A minibinder on the strand and helix of a UspA domain

The surface this binder covers is built around an exposed strand of the target, the loop that follows it and the face of the next helix, with a serine-bearing patch off to one side. The strand offers backbone hydrogen bonds, while the helix offers methionines and a shallow stretch of glycine and alanine. The target is a UspA domain-containing protein from Pseudomonadota, possibly one domain of a longer chain. All structures and binding outcomes here come from a predictive model, and none has been measured.

Target sequence: MRNVLLPFDGSEPARRAIHYLLDLKDEYPDIQVHVINVQSPAKVYGDYVPADMLERMRDGAMAHAREVIGEATALLEGSGIRFDTHAVFGEVVHEVVQAVKAFGCDTVVMGTRGMSNLGNLLMGSVATRVVHEVPVPVLLVK

Starting binder, 89 residues: EKKIDIKIEKIKDGYKVVAKATDDDDDDDDEDMDVEVFPIGEGIFKVRFKTDKGVRFFILEVDPDESEDQVEFKIKNFAEPLLEYYASQ

The predicted pose of the binder on its target:
Amino acid sequence: MRNVLLPFDGSEPARRAIHYLLDLKDEYPDIQVHVINVQSPAKVYGDYVPADMLERMRDGAMAHAREVIGEATALLEGSGIRFDTHAVFGEVVHEVVQAVKAFGCDTVVMGTRGMSNLGNLLMGSVATRVVHEVPVPVLLVK
Amino acid sequence: EKKIDIKIEKIKDGYKVVAKATDDDDDDDDEDMDVEVFPIGEGIFKVRFKTDKGVRFFILEVDPDESEDQVEFKIKNFAEPLLEYYASQ
């Protein structure tokens, strides 16, 4: 494990995934972490929307991605772990797969789920799809 | 100059977006704008936007796999520019 993709959505499991990597620093001193937040488009139908509304929604999504990434940066900065950050607009699992390929990642490290009142899943659906779709080992952190 | 302060409240069957002008006096606007968001399918929400000029309807579709926090963000991110537009009329 040297080149890690870390999908990060700001959830508690995602934060625990960062803490797990911080605990491994002494065992993997050359680890490099690519933090990614993927914002997917929302679709709007119906009555009139202002002409610039979709652009504003995309801009808001990318600003939100940077805020979420800022939380990961706060945890990783000063730790001695090498990392970079990526805010991406697209379909979550597709963009994770593309990032693994583009960065040459050998591992994906991610949280198991986001919390949901209606979905008491042991593993979130994004995590399940990532395990199925990526061509590298996936380390799921509880 | 009006600023819209937006809060999202979870209700039993969806979300209510509560918006108020935050700038000046206790104004006479009476909160005539009201956004209610109801789930009608997996990742599909019906949006009812009530203004002093009538009621408008939208469908908001998000990835059904998204976390509750991300869904709430998307509702706010949709509602905010719409509310600002109508508040500026």

The binder pairs its fifth strand with the target's, using the backbones of F57, I59 and E61. Its helix lays F73, N77, F78, P81 and L82 against the target helix, and its loop residue D65 reaches target S125. Every mutation below is in the binder, and each trial is compared with the reference, the best design so far, which is initially the starting one.

The first trial combines E68A and F73K, and is predicted to weaken binding greatly. The model cannot place this variant with confidence. E68 only grazes target N117, whereas F73 covers target G60, A61 and H64. Such a shallow patch plausibly suits a flat ring better than a flexible, charged lysine, although the two mutations are not tested apart.

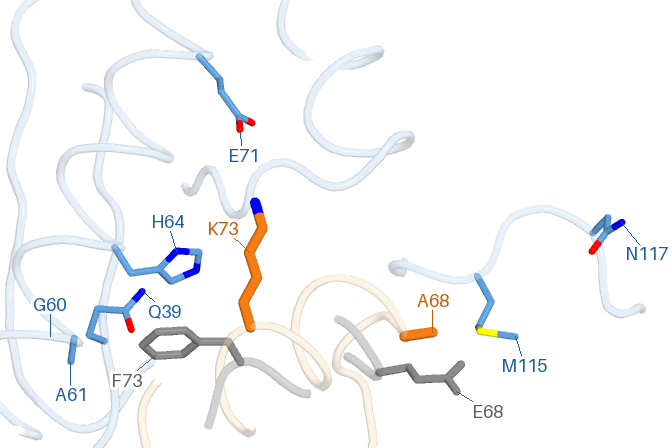
F73K and E68A near target G60, A61, H64 and N117, with old side chains gray, new ones orange and target residues blue, as in every close-up. Only one of the repeated predictions is pictured each time, with dashes for its possible hydrogen bonds; the text counts only contacts that most of the models share.

Trial 2 makes D65E and Y85H, which are predicted to improve binding. Glutamate, one methylene longer than aspartate, keeps the hydrogen bond to target S125, adds one to its backbone and packs against target R113 and G124, while its own backbone bonds to R113. At the end of the binder helix, H85 rests on target P50 as tyrosine did and also hydrogen-bonds to target D52. Either set of new polar contacts could explain the gain. This design becomes the reference.

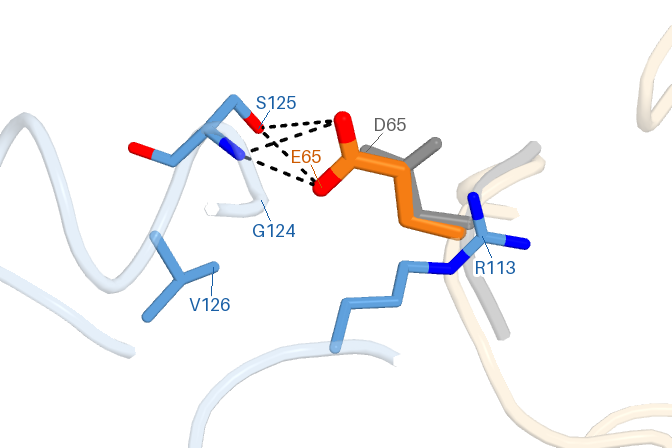
D65E beside target R113, G124 and S125, with the old binder laid onto the new pose.

With F58K and E66W, in trial 3, the binder is far less likely to bind, by the model, and no reliable pose emerges. F58 normally packs against target V44, D47 and V49, while E66 scarcely meets the target. Losing a ring between the valines seems the likelier problem, though a bulky tryptophan could also disturb the binder's loop.

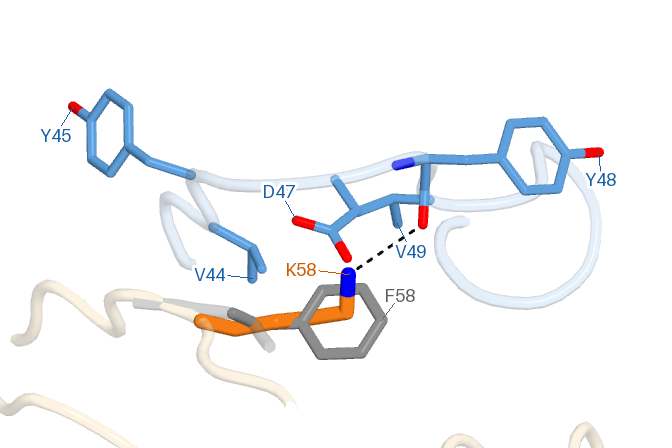
F58K with target V44, D47 and V49.

Trial 4 pairs F58R with F73Y and is expected to give a much weaker binder. R58 still touches target V44 and D47 and bonds to the backbone of target Y48, but it leaves V49, and binder F57 loses its backbone bond to D47. Y73 hydrogen-bonds to the backbone of target G60 and A61 but no longer packs on A61. The new hydrogen bonds apparently do not repay what is lost.

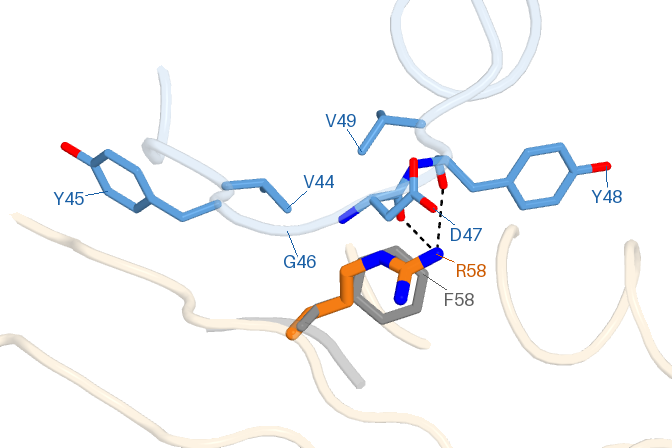
F58R with target V44, G46, D47, Y48 and V49.

In trial 5, L60R, E65Y and E84P are predicted to impair binding severely, leaving the complex without a dependable structure. The replaced residues supply packing on target A42, hydrogen bonds to target S125 and a salt bridge to target R56, respectively. Proline can also distort a helix, so several explanations remain open.

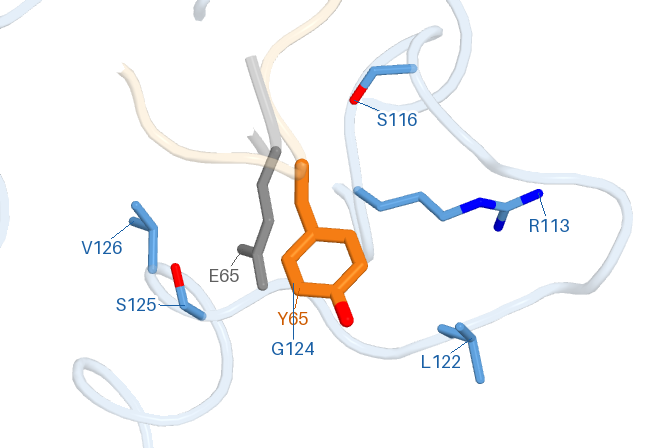
E65Y with target R113, G124 and S125.

A large predicted loss of binding follows from L60E, E61G and L82M in trial 6. E60 takes over the bonds that E61 made to target K43 and Y45, G61 falls out of contact, and binder F58 now pairs with the backbone of Y45. This suggests that the binder strand has slipped by one residue. M82 extends its packing from target M53 to V49 and M57, but F58 lets go of target V44 and D47.

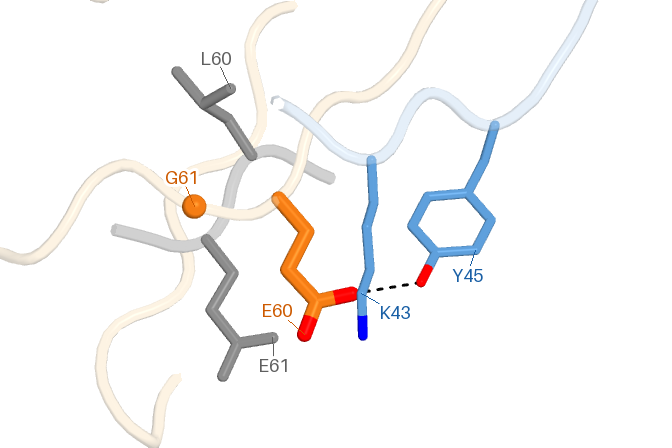
L60E and E61G beside target K43 and Y45, with the old binder laid onto the new pose.

Trial 7 introduces F58R and E65W, and the model predicts diminished binding. Arginine again forfeits target V49, and the neighboring backbone bond to target D47 again disappears. W65 keeps only a backbone bond to target R113, losing the contacts with G124 and S125. A large indole appears to be a poor substitute for a carboxylate that accepts hydrogen bonds from serine.

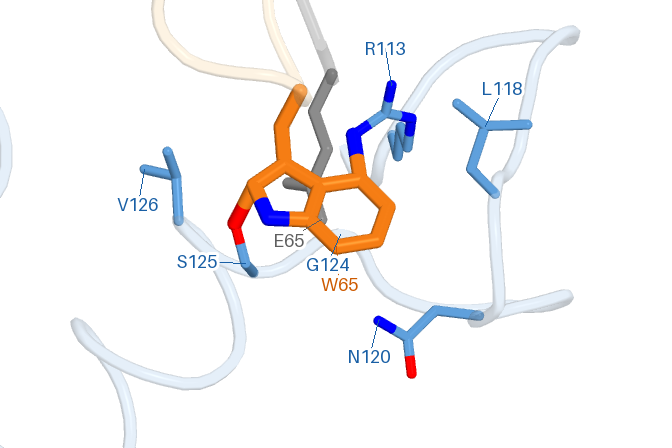
E65W with target R113, G124 and S125.

E61R and L82S, in trial 8, make binding much less likely by the model, which finds no convincing arrangement. E61 normally pairs with target K43 and bonds to Y45, and L82 packs on target M53. Arginine would put a positive charge near that lysine, and serine would withdraw a nonpolar contact, but their separate costs are unknown.

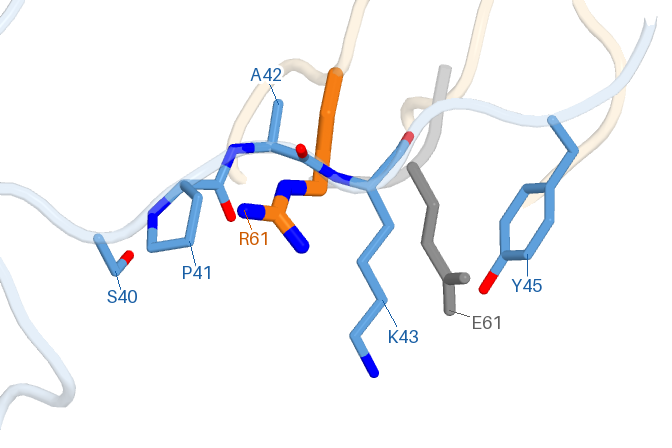
E61R near target K43 and Y45, with the variant laid onto the reference pose.

Trial 9 brings together F57K, F78A and H85S, for an expected weakening of binding. F78 spans target V44, M53 and M57, bridging the strand and helix, whereas alanine reaches only M57. K57 loses the backbone bond to target D47, and S85 gives up target P50 and D52. Binder F58 and L82 pick up target M53 and P50, seemingly without making up the difference.

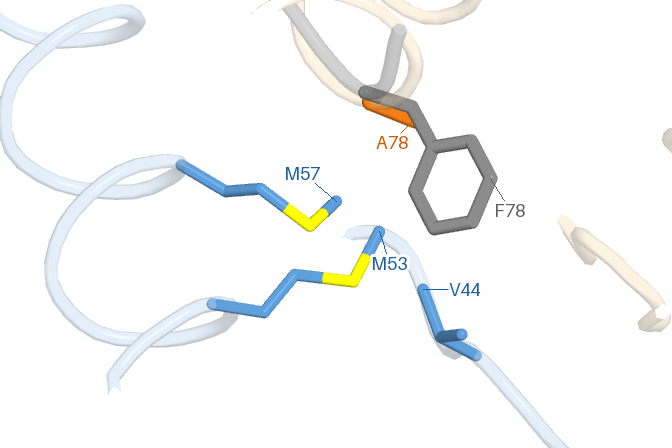
F78A with target V44, M53 and M57.

The F58V and F73R variant of trial 10 is predicted to bind much more weakly. V58 touches only target G46, abandoning both valines, which suggests that nonpolar character needs reach to be useful here. R73 bonds to and packs on target H64 but leaves G60 and A61 uncovered. Binder R56 also loses its salt bridge to target D47.

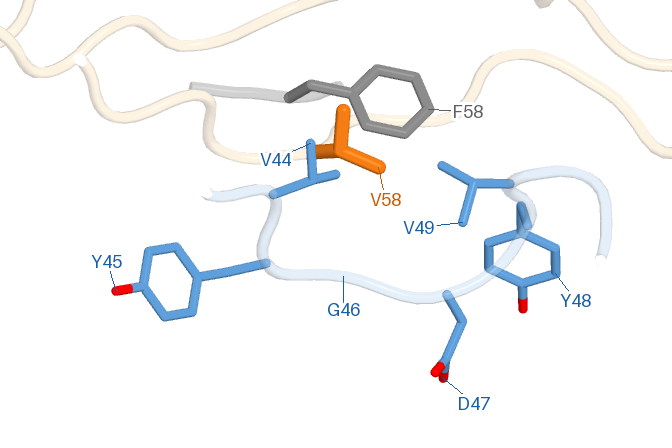
F58V with target V44, G46, D47 and V49.

Trial 11, E65A with N77H, is predicted to diminish binding sharply, and its pose is too uncertain to read. Alanine has no side-chain group to bond with target S125. N77 normally bonds to the backbone of target M57 and lies against G60, where a histidine ring may be too bulky.

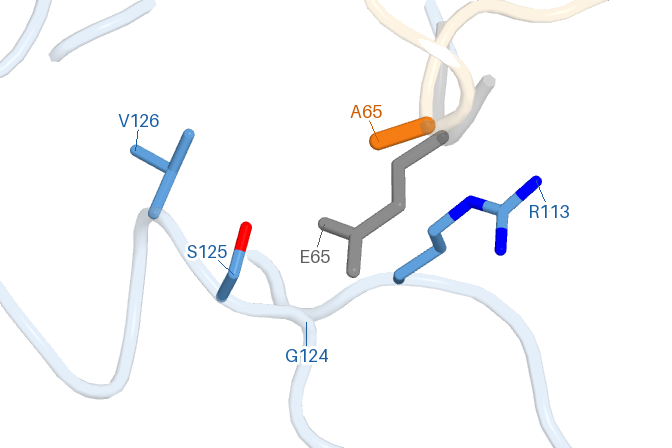
E65A near target R113, G124 and S125, with the variant laid onto the reference pose.

F73M and K74L, in trial 12, are expected to make a weaker binder. Methionine retains target H64 but not G60 or A61, so it covers less than the ring did. Leucine cannot replace the hydrogen bonds from K74 to the side chain and backbone of target S40, and merely brushes target M57. Both new side chains are nonpolar, yet neither reproduces the old contacts.

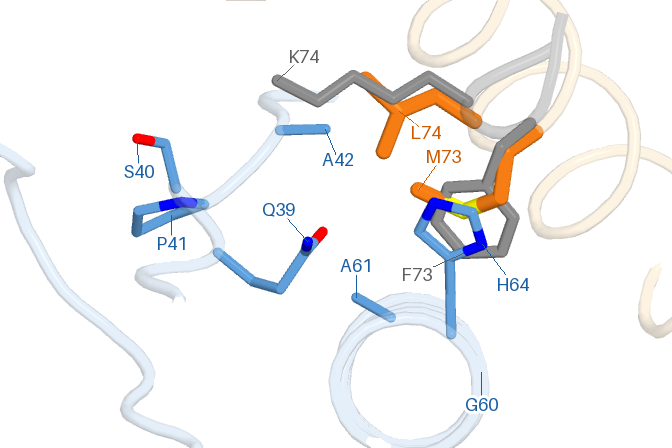
F73M and K74L with target S40, G60, A61 and H64.

Trial 13 makes the conservative mutations E65D and F78L, which are predicted to impair binding. Aspartate still bonds to target S125 but loses R113 and G124, and leucine holds target V44 and M57 but loses M53. Several binder contacts with target D47 also vanish. The result fits a preference for the larger residue at either position.

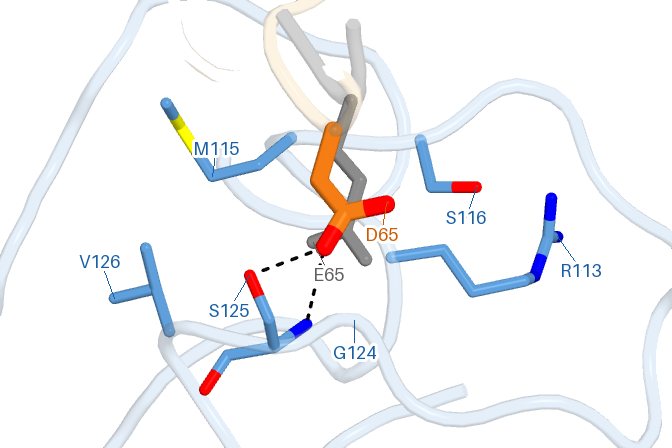
E65D with target R113, G124 and S125.

In trial 14, N77F and F78T bring a steep fall in predicted binding, with no trustworthy pose. Phenylalanine at 77 cannot make asparagine's hydrogen bond to target M57, and threonine at 78 is probably too short to bridge target V44 and M53. Moving the ring one position along a helix points it in a different direction.

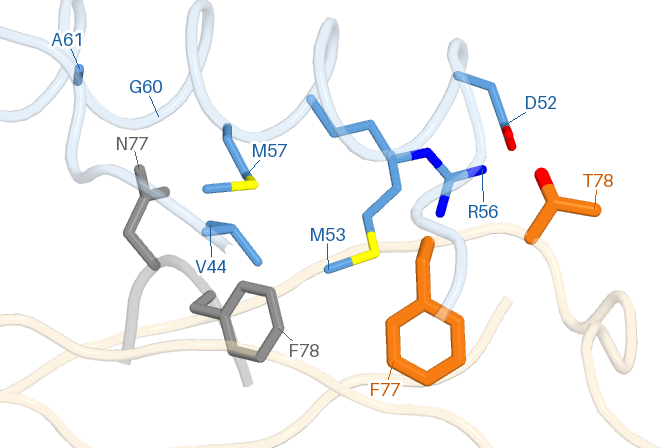
N77F and F78T near target V44, M53, M57 and G60, with the variant laid onto the reference pose.

Trial 15 combines F57I and F73Y and is less likely to bind, by the model. I57 preserves the backbone bond to target D47. Y73 again bonds to the backbone of target G60 and A61, but packs only on H64, and binder N77 loses its packing on G60. The added hydroxyl may keep the two helices from settling together, although an effect of isoleucine cannot be excluded.

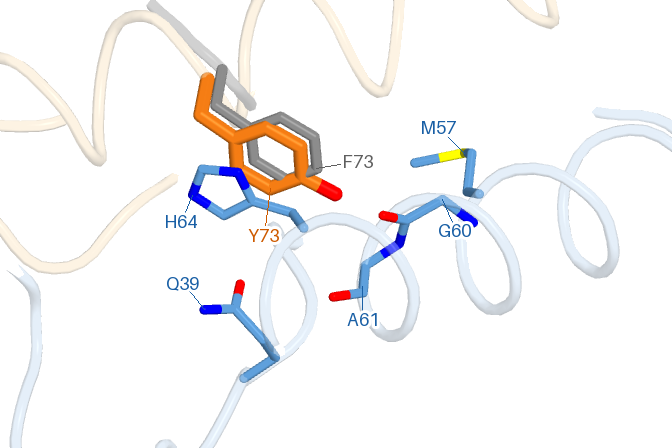
F73Y with target G60, A61 and H64.

Q70R and F78V, in trial 16, are predicted to weaken binding markedly, and the model settles on no clear complex. Q70 hydrogen-bonds to target Q39 and H64, a fit that a longer, charged arginine may not reproduce. Valine at 78, like the other smaller residues tried there, probably underfills the space among target V44, M53 and M57.

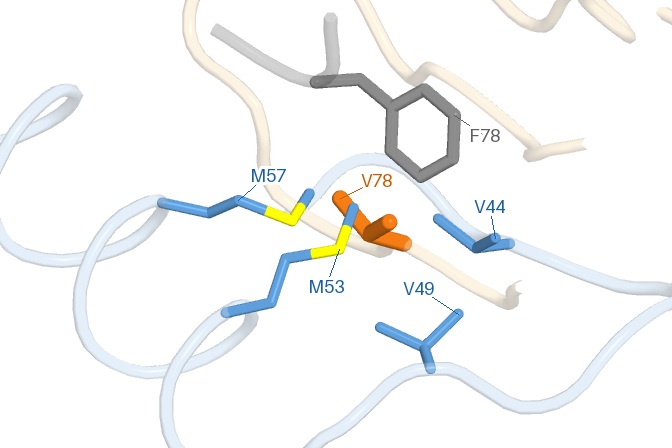
F78V near target V44, M53 and M57, with the variant laid onto the reference pose.

Trial 17 makes E1G, F57P and P81A, which together are predicted to boost binding. Position 1 has no lasting target contact before or after. P57 loses the backbone bond to target D47, and binder R56 and F58 also release D47, with F58 leaving V44 too. A81 packs on target M53, R56 and M57 just as proline did. Binder E66 gains a bond to target S40, and binder E84 gains packing on target R56. These contacts do not clearly explain the gain. One possibility is that alanine, which restores a backbone NH, steadies the binder helix. All three mutations pass into the new reference.

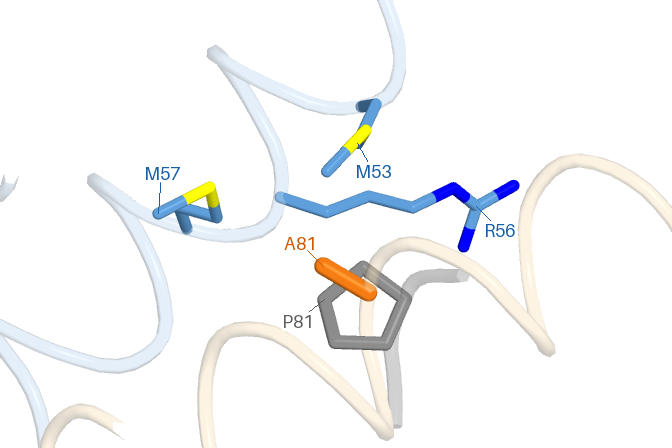
P81A with target M53, R56 and M57.

In trial 18, R56D and E61K leave predicted binding essentially unchanged. Binder R56 now only skims target Y48, so aspartate has little to lose by making no contact. K61 keeps the backbone pairing with target K43 and packs on Y45 instead of hydrogen-bonding to it. This suggests that the backbone matters more than the charge at 61, and that L82S may have been the costlier mutation in trial 8. The reference is retained.

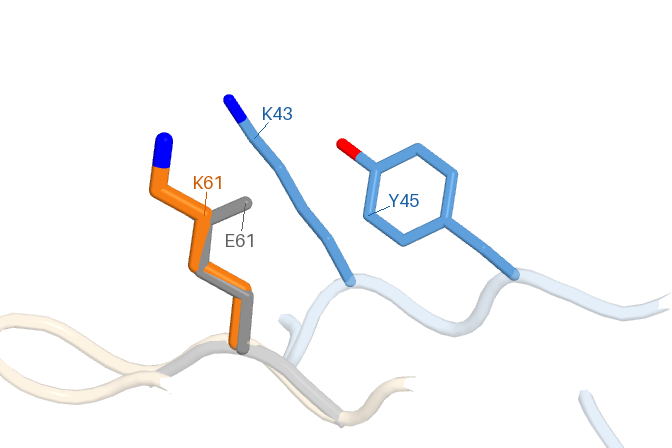
E61K with target K43 and Y45.

The best design overall is that of trial 17, carrying E1G, F57P, D65E, P81A and Y85H. It has a confidently modelled interface and is predicted to bind more strongly than the starting design.

Final binder: GKKIDIKIEKIKDGYKVVAKATDDDDDDDDEDMDVEVFPIGEGIFKVRFKTDKGVRPFILEVDPEESEDQVEFKIKNFAEALLEHYASQ

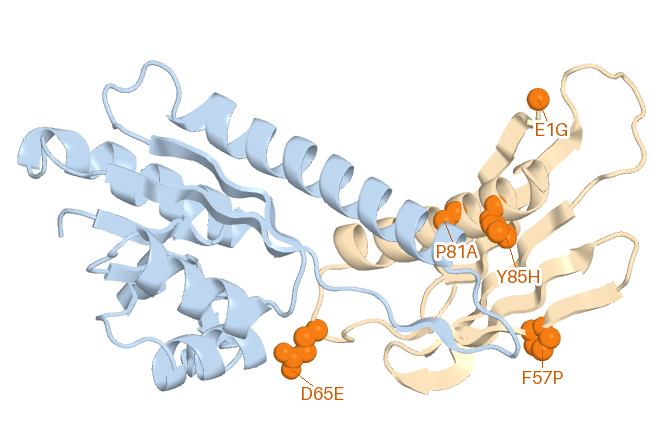
The final complex, with the target pale blue, the binder pale orange and the side chains that differ from the start as orange spheres.

For this target, the predictions favor a binder strand held in register, with I59 and position 61 pairing with the backbones of target Y45 and K43. They favor phenylalanine at 58 against target V49, at 73 over target G60, A61 and H64, and at 78 across target V44, M53 and M57. Beside these rings, alanine at 81 and leucine at 82 provide nonpolar cover for target M53. Contacts with target D47 appear dispensable.

Around this core, the favored binder side chains are polar and matched in reach: E65 to target S125, Q70 to target Q39 and H64, K74 to target S40, N77 to the backbone of target M57, E84 to target R56 and H85 to target D52. Since every trial combines mutations, each individual preference is an inference. Taken together, the predictions argue against shrinking or charging the three phenylalanines, adding a hydroxyl at 73, enlarging N77, replacing E65 with a small or aromatic residue, or shifting the strand's register.